Reshaping an antibody against Sigma-A

A proline sits at the start of a helix in bacterial Sigma-A, its nonpolar ring surrounded by charged neighbours. That ring lay at the centre of the site covered by the antibody Fv followed here. Nothing was measured in a lab: every structure and outcome was a computer prediction.

Target sequence: MAQQINLALKSLTPREEKVIRLRFGLDDGRPRTLEEVGRDFGVTRERVRQIEAKAIRKLHSRKCLSLLNGLIE

Starting antibody: VH: QVQLVESGGGVVQPGGSLRLSCAASGFTFSSSDMHWVRQVPGKGLEWVAIIFAPPLSTYYADSVQGRFTISRDNSKKTLFLRMNSLRAEDTAVYYCAKFRRDQFFFDYWGQGTLVTVSS VL: DIQMTQSPSTLSASVGDRVTITCRASQGIHDDLAWYQQKPGKAPKLLIYKASSLQSGVPSRFSGSGSGTEFTLTITSLQPEDFATYYCQQYDSGITFGQGTKVEIK

Predicted starting complex, target first:
Amino acid sequence: MAQQINLALKSLTPREEKVIRLRFGLDDGRPRTLEEVGRDFGVTRERVRQIEAKAIRKLHSRKCLSLLNGLIE
Amino acid sequence: QVQLVESGGGVVQPGGSLRLSCAASGFTFSSSDMHWVRQVPGKGLEWVAIIFAPPLSTYYADSVQGRFTISRDNSKKTLFLRMNSLRAEDTAVYYCAKFRRDQFFFDYWGQGTLVTVSS
Amino acid sequence: DIQMTQSPSTLSASVGDRVTITCRASQGIHDDLAWYQQKPGKAPKLLIYKASSLQSGVPSRFSGSGSGTEFTLTITSLQPEDFATYYCQQYDSGITFGQGTKVEIK
């Protein structure tokens, strides 16, 4: 399971993967808000939203998005 | 008090293999993303590879993809770079480096280890 | 792939001079830019992050500015220990460095 998620996320840049992992709580099961991620990365909430949107677009393939089951937005 | 100490550099023929090590201390290694960055003598810097603390995701520069493997041993606080199919253009000083937390710039660097690929 | 171009490649200056180094990105990188100092035989040392934030322990004569595609590093009163090579690095998308600017004694 973890290996499948890692393979799906390889199409992302390292920064995009970090954002997705934190936003969806992939490592500890606790999703972070845009504001929380922004503090960790030293960027604004809007910048995090932009990075996430770009990452989601890259994962838009049905196979990649299905690995993030139960995660909305 | 962060220290990063590279080792394993040396002279190798084209097509050869080499394994670099980086011993880390003074920070929580198991929670830090780790990088290799190289510099051709007298020239600029090139990022080579990253390995995330968890879940050990790896990324590589296009110039080394498929030939280099980054890995880590958290119990020994050691970062590795396995280099296969070496080419002359891989000749460089190789630095071990770390990001500050989740920010993508290098706040600490090792002193580097020289890899020379020549006949 | 974001390319970073520094100018000038080499700069001759005297102690006490005000020095300005420019870094240009091939596309917008917001303020995701760092500056490093490297002396011969040494590893790079972080000076500036987020375009303008001074790293702890770096003298206040160093400053950074810019956003988008054009950035500057300024040394307001050059000291003998500042003769070195300076590199910019973007971290907006991937990681790429400028080719370096060598600051030499005049």
């Amino acid at each position: 399971m973890a290996q499948q998620i890692n393979l799906a996320l390889k199409s992302l840049t390292p920064r995009e993967e970090k954002v997705i992992r934190l936003r969806f709580g992939l490592d500890d099961g606790r999703p972070r808000t845009l504001e929380e991620v922004g503090r960790d990365f030293g960027v604004t909430r809007e910048r995090v939203r932009q990075i996430e949107a770009k990452a989601i677009r890259k994962l838009h393939s049905r196979k990649c998005l299905s690995l993030l089951n139960g995660l909305i937005e | 008090q962060v220290q990063l100490v590279e080792s394993g550099g040396g002279v190798v023929q084209p097509g050869g293999s080499l394994r670099l090590s980086c011993a880390a201390s003074g920070f929580t290694f198991s929670s830090s993303d780790m990088h290799w960055v190289r510099q051709v003598p007298g020239k600029g810097l090139e990022w080579v590879a990253i390995i995330f603390a968890p879940p050990l995701s790896t990324y590589y520069a296009d110039s080394v993809q498929g030939r280099f493997t980054i890995s880590r041993d958290n119990s020994k606080k050691t970062l590795f770079l396995r280099m296969n199919s070496l080419r002359a253009e891989d000749t460089a000083v190789y630095y071990c480096a770390k990001f500050r937390r989740d920010q993508f710039f290098f706040d600490y660097w090792g002193q580097g280890t020289l890899v020379t690929v020549s006949s | 792939d974001i390319q970073m171009t520094q100018s000038p490649s080499t700069l001759s200056a005297s102690v006490g001079d005000r020095v300005t180094i420019t870094c240009r990105a091939s596309q917008g990188i917001h303020d995701d830019l760092a500056w490093y100092q490297q002396k011969p035989g040494k590893a790079p040392k972080l000076l500036i992050y987020k375009a303008s934030s001074l790293q702890s322990g770096v003298p206040s004569r160093f400053s950074g500015s810019g956003s988008g595609t054009e950035f500057t590093l300024t040394i307001t009163s050059l000291q003998p220990e500042d003769f070195a090579t300076y590199y910019c690095q973007q971290y907006d998308s991937g990681i790429t460095f400028g080719q370096g600017t060598k600051v030499e004694i005049k």

HC and LC mark the antibody's heavy and light chains, each numbered sequentially, and residues without a chain label belong to the target. In the starting model, HC I50, HC F52, HC Y59 and HC F104 surrounded the proline, P14. Nearby, HC D33 formed a salt bridge with K18, LC D32 with R15, and LC D92 with R47. A script chose the swaps, and each mutant was built on and compared with the template, the best design so far.

When HC S57Q/LC Y91Q was introduced, the predicted verdict for binding was severe impairment. HC S57 had hydrogen-bonded to E17, and the backbone of LC Y91 to R15. Glutamine may have been too long for the serine's place, but the mutant could not be positioned reliably enough to tell.

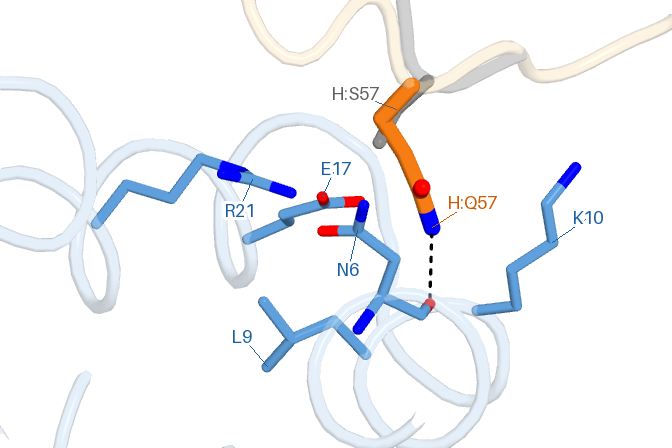
HC S57Q near target E17 and R21, with the old side chain gray, the new one orange and target residues blue. Each close-up shows one of several predicted models, with close polar atoms joined by dashes; the text follows the consensus of the predictions, so the two can differ.

HC Q103V/LC H30E made predicted binding much weaker. HC Q103 had rested against F41, while LC H30 lay against R47 and hydrogen-bonded to it. Glutamate looks like a natural partner for arginine, yet no trustworthy complex emerged, and the cause stayed unclear.

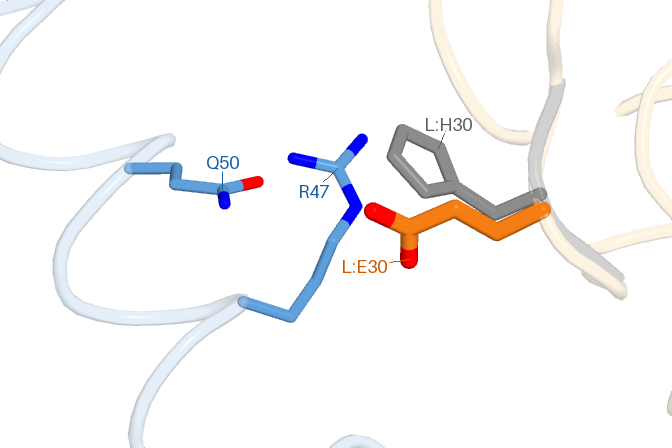
LC H30E laid onto the earlier design's pose, beside target R47 and Q50.

HC L56F/HC D102N, modelled against the target, showed a large gain in affinity. HC D102, in the third heavy-chain loop, had formed a salt bridge with K18 but sat close to the negative D40. Neutral asparagine hydrogen-bonded to both and stayed against F41. HC 56 made no steady contact before or after, so relief of charge repulsion was the likelier explanation, though neither swap was tested alone. This mutant became the template.

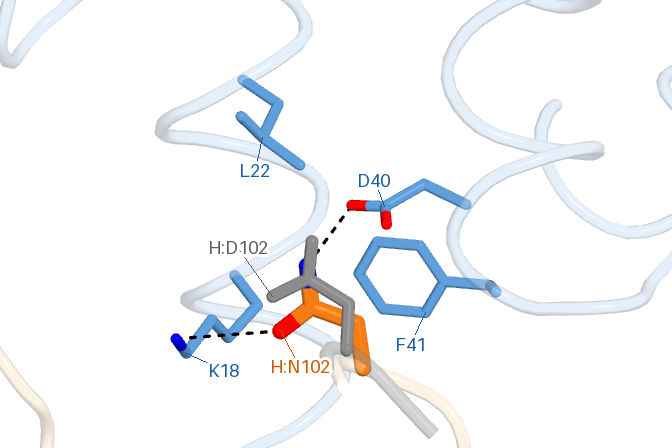
HC D102N among target K18, D40 and F41.

After HC F99E/HC N102L, the computed affinity was lower. Leucine nestled against K18, D40 and F41 but could not supply asparagine's hydrogen bonds, suggesting that filling this polar spot was not enough. HC 99 had no steady target contact in either form.

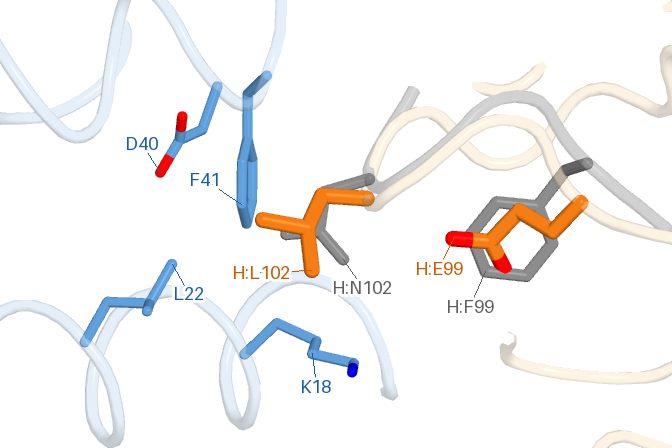
HC N102L and HC F99E with target K18, D40 and F41.

With HC F104V/LC G94K, the complex was expected to form far less readily. The ring of HC F104 had touched P14, R15 and F41, a span that valine probably could not cover. However, LC 94, previously without a steady contact, gained bulk and charge, and there was no reliable structure to separate the effects.

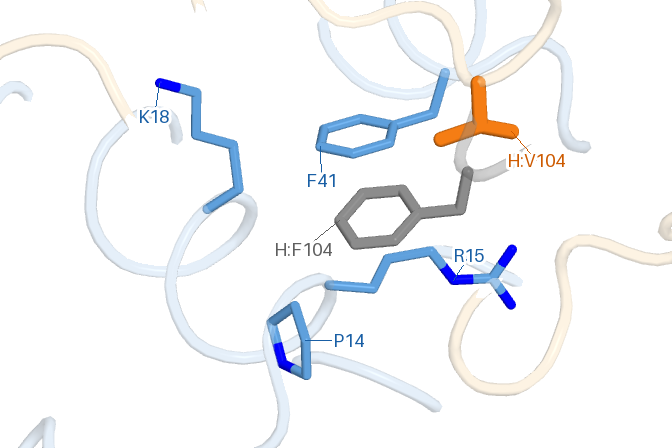
HC F104V beside target P14, R15 and F41.

For HC F52Y/HC P55I/LC S93Q, the computed verdict was impaired binding. The tyrosine hydrogen-bonded to the backbone of P14 but lost contact with E17, and HC 55 traded R21 for D27. LC Q93 added a hydrogen bond to K54, while HC Y59 slipped off T13. The new bonds apparently did not repay the disturbed packing.

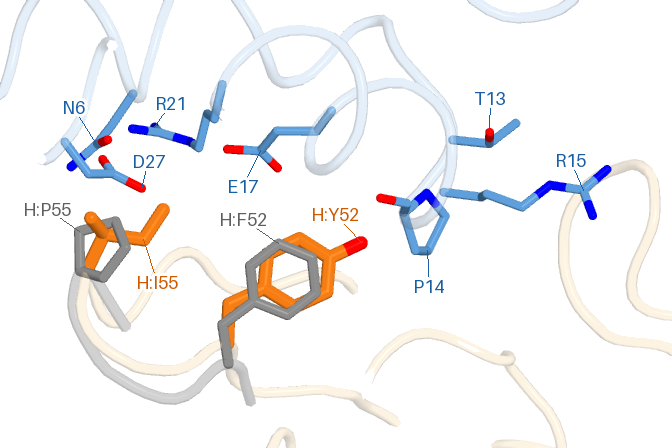
HC F52Y and HC P55I with target P14, E17, R21 and D27.

HC S57N/LC D32R made modelled binding far weaker. In the template, LC D32 formed salt bridges with both R15 and R47, so an arginine there plausibly repelled them. The bond from HC S57 to E17 was also at risk, but the mutant gave no dependable pose to inspect.

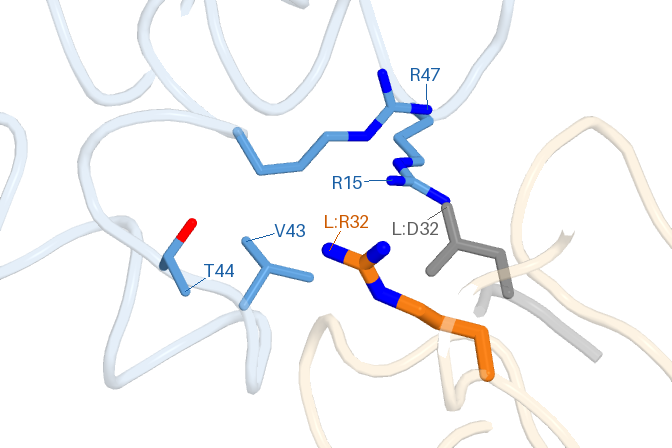
LC D32R near target R15 and R47.

Mutant HC S32Y/HC N102G/LC S53N registered a predicted loss in affinity. Glycine gave up the hydrogen bonds to K18 and D40 and only grazed the surface. A new bond from HC Q103 to the backbone of D40 seemingly fell short of replacing them. The other swapped positions had no steady contacts before or after.

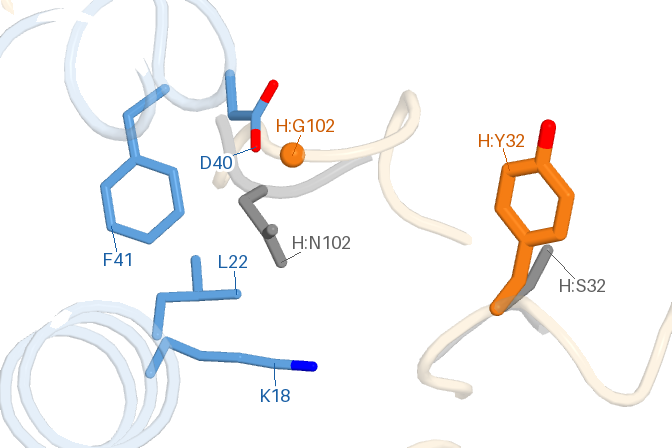
HC N102G and HC S32Y with target K18, D40 and F41.

After HC I50V/HC T58S/HC N102Y, the expected affinity was much lower. Tyrosine lay against L22, D40 and F41 without asparagine's hydrogen bonds. HC 58 lost its bonds to K10, and HC Y59 its bond to the backbone of L12. Together these losses may have outweighed the valine's closer contact with P14.

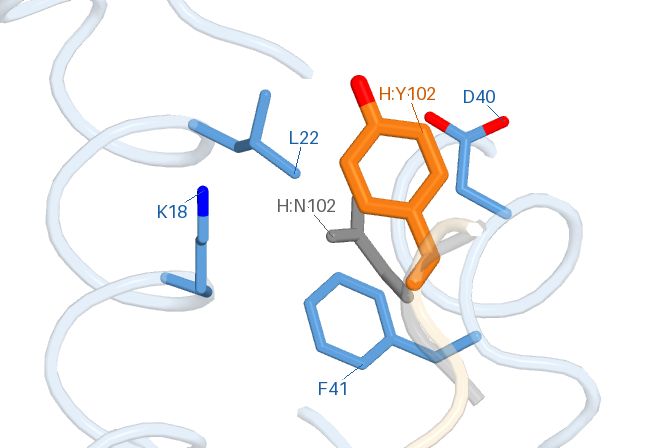
HC N102Y among target K18, L22, D40 and F41.

Once the antibody carried HC P55N/LC D32Y, its complex was predicted to form about as readily. The tyrosine exchanged salt bridges for packing against V43 and R47, and HC N55 stayed on R21. Elsewhere, K18 switched its hydrogen bond from HC N102 to the backbone of HC A53. Gains and losses appeared to cancel, and the template was kept.

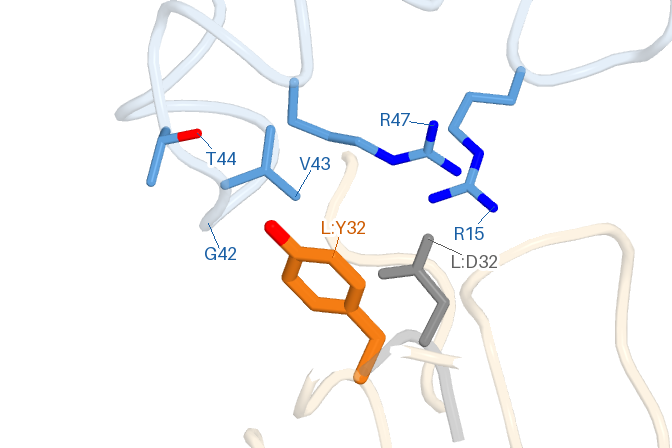
LC D32Y beside target R15, V43 and R47.

Introducing HC N102G/LC S93D brought a prediction of badly impaired binding. Glycine again removed the bonds to K18 and D40. The new aspartate formed a salt bridge with K54 but also approached the negative E16, which may have offset that attraction.

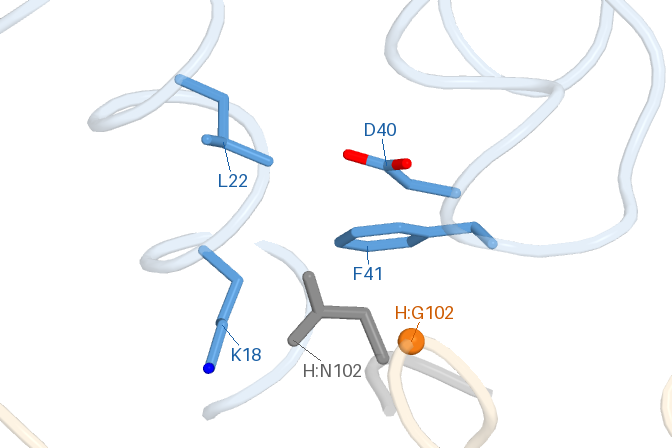
HC N102G near target K18, D40 and F41.

HC D33I/HC Y59K/LC Y91F made computed binding much weaker. Isoleucine could not keep the salt bridge to K18. HC Y59 had lain along L12, T13, P14 and E17, hydrogen-bonding to E17 and the target backbone, whereas LC Y91 only brushed R15. Without a credible pose, the damage could not be assigned to one swap.

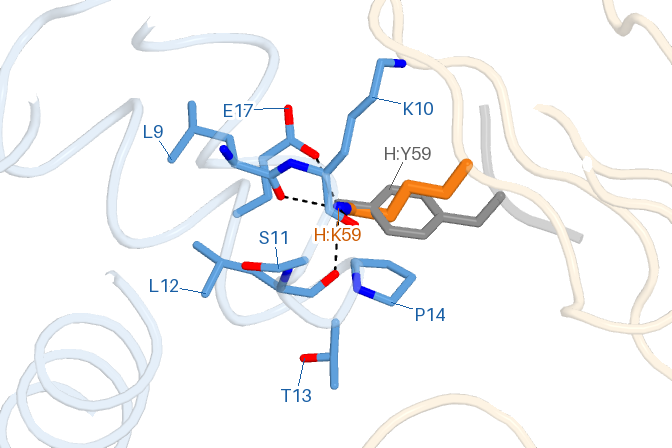
HC Y59K beside target L12, T13, P14 and E17.

HC P55L/LC H30Q, assessed against the target, gave a modelled loss in affinity. Glutamine preserved histidine's contacts with R47, and leucine reached D27 as well as R21, so the local contacts did not explain the result. Farther off, HC N102 lost its hydrogen bond to K18, though that had also happened in a mutant that held level.

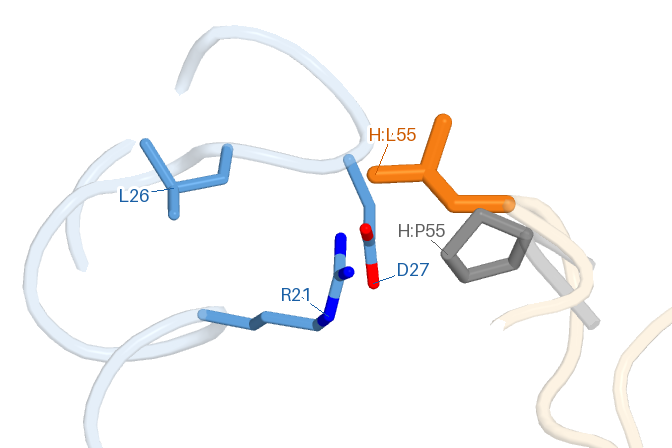
HC P55L near target R21 and D27.

After HC P55Y/LC Y91Q/LC D92R, the predicted affinity was far lower. LC D92 had formed salt bridges with R15 and R47, and reversing its charge probably set it against both. The mutant could not be placed with confidence, and the other swaps may have contributed.

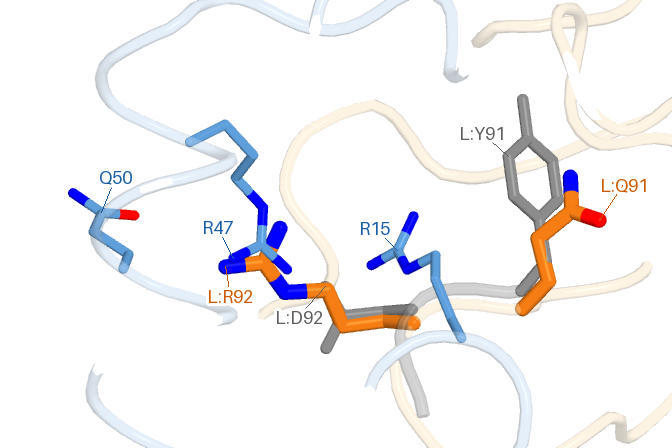
LC D92R and LC Y91Q with target R15, R47 and Q50.

With HC I50V/HC Y59P/HC F99E, the complex was expected to form more readily. Proline surrendered all of tyrosine's hydrogen bonds but stayed on P14, where HC V50 and the framework residue HC W47 now packed too. HC F56 reached D27, HC P55 left R21, and HC E99 made no steady contact. A snugger nonpolar pocket for P14 may explain the gain, although no swap was isolated. All three were carried forward.

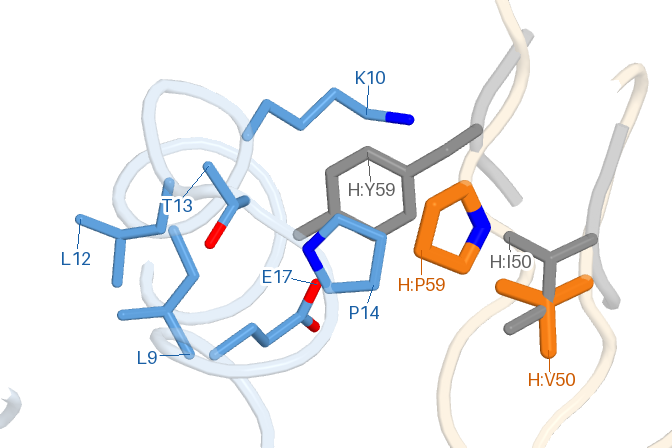
HC Y59P and HC I50V with target T13, P14 and E17.

That mutant was the best design overall, carrying HC I50V/L56F/Y59P/F99E/D102N and an unchanged light chain. It was predicted to bind far better than the start, with moderate confidence in the modelled interface.

Final antibody: VH: QVQLVESGGGVVQPGGSLRLSCAASGFTFSSSDMHWVRQVPGKGLEWVAVIFAPPFSTPYADSVQGRFTISRDNSKKTLFLRMNSLRAEDTAVYYCAKERRNQFFFDYWGQGTLVTVSS VL: DIQMTQSPSTLSASVGDRVTITCRASQGIHDDLAWYQQKPGKAPKLLIYKASSLQSGVPSRFSGSGSGTEFTLTITSLQPEDFATYYCQQYDSGITFGQGTKVEIK

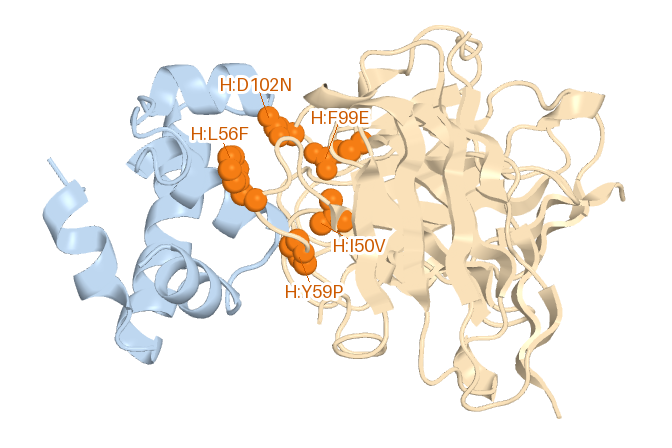
The whole final complex, with the target pale blue, the antibody pale orange and side chains that differ from the start as orange spheres.

The predictions favored a nonpolar pocket around target P14, built from HC W47, V50, F52, P59 and F104. Between target K18 and D40 they favored asparagine at HC 102, a neutral side chain able to hydrogen-bond to both charges. Designs with aspartate, leucine, glycine or tyrosine there all fared worse, though always alongside other swaps.

Around that core, the favored design matched the target's charges and polar groups: HC D33 with K18, HC R101 with D40, HC S57 with E17, LC H30 with R47, and LC D32 and LC D92 with R15 and R47. Tyrosine was tolerated at LC 32 in one mutant. The predictions argued against putting positive charge opposite those arginines, placing an acid beside D40 or E16, or shrinking HC F104.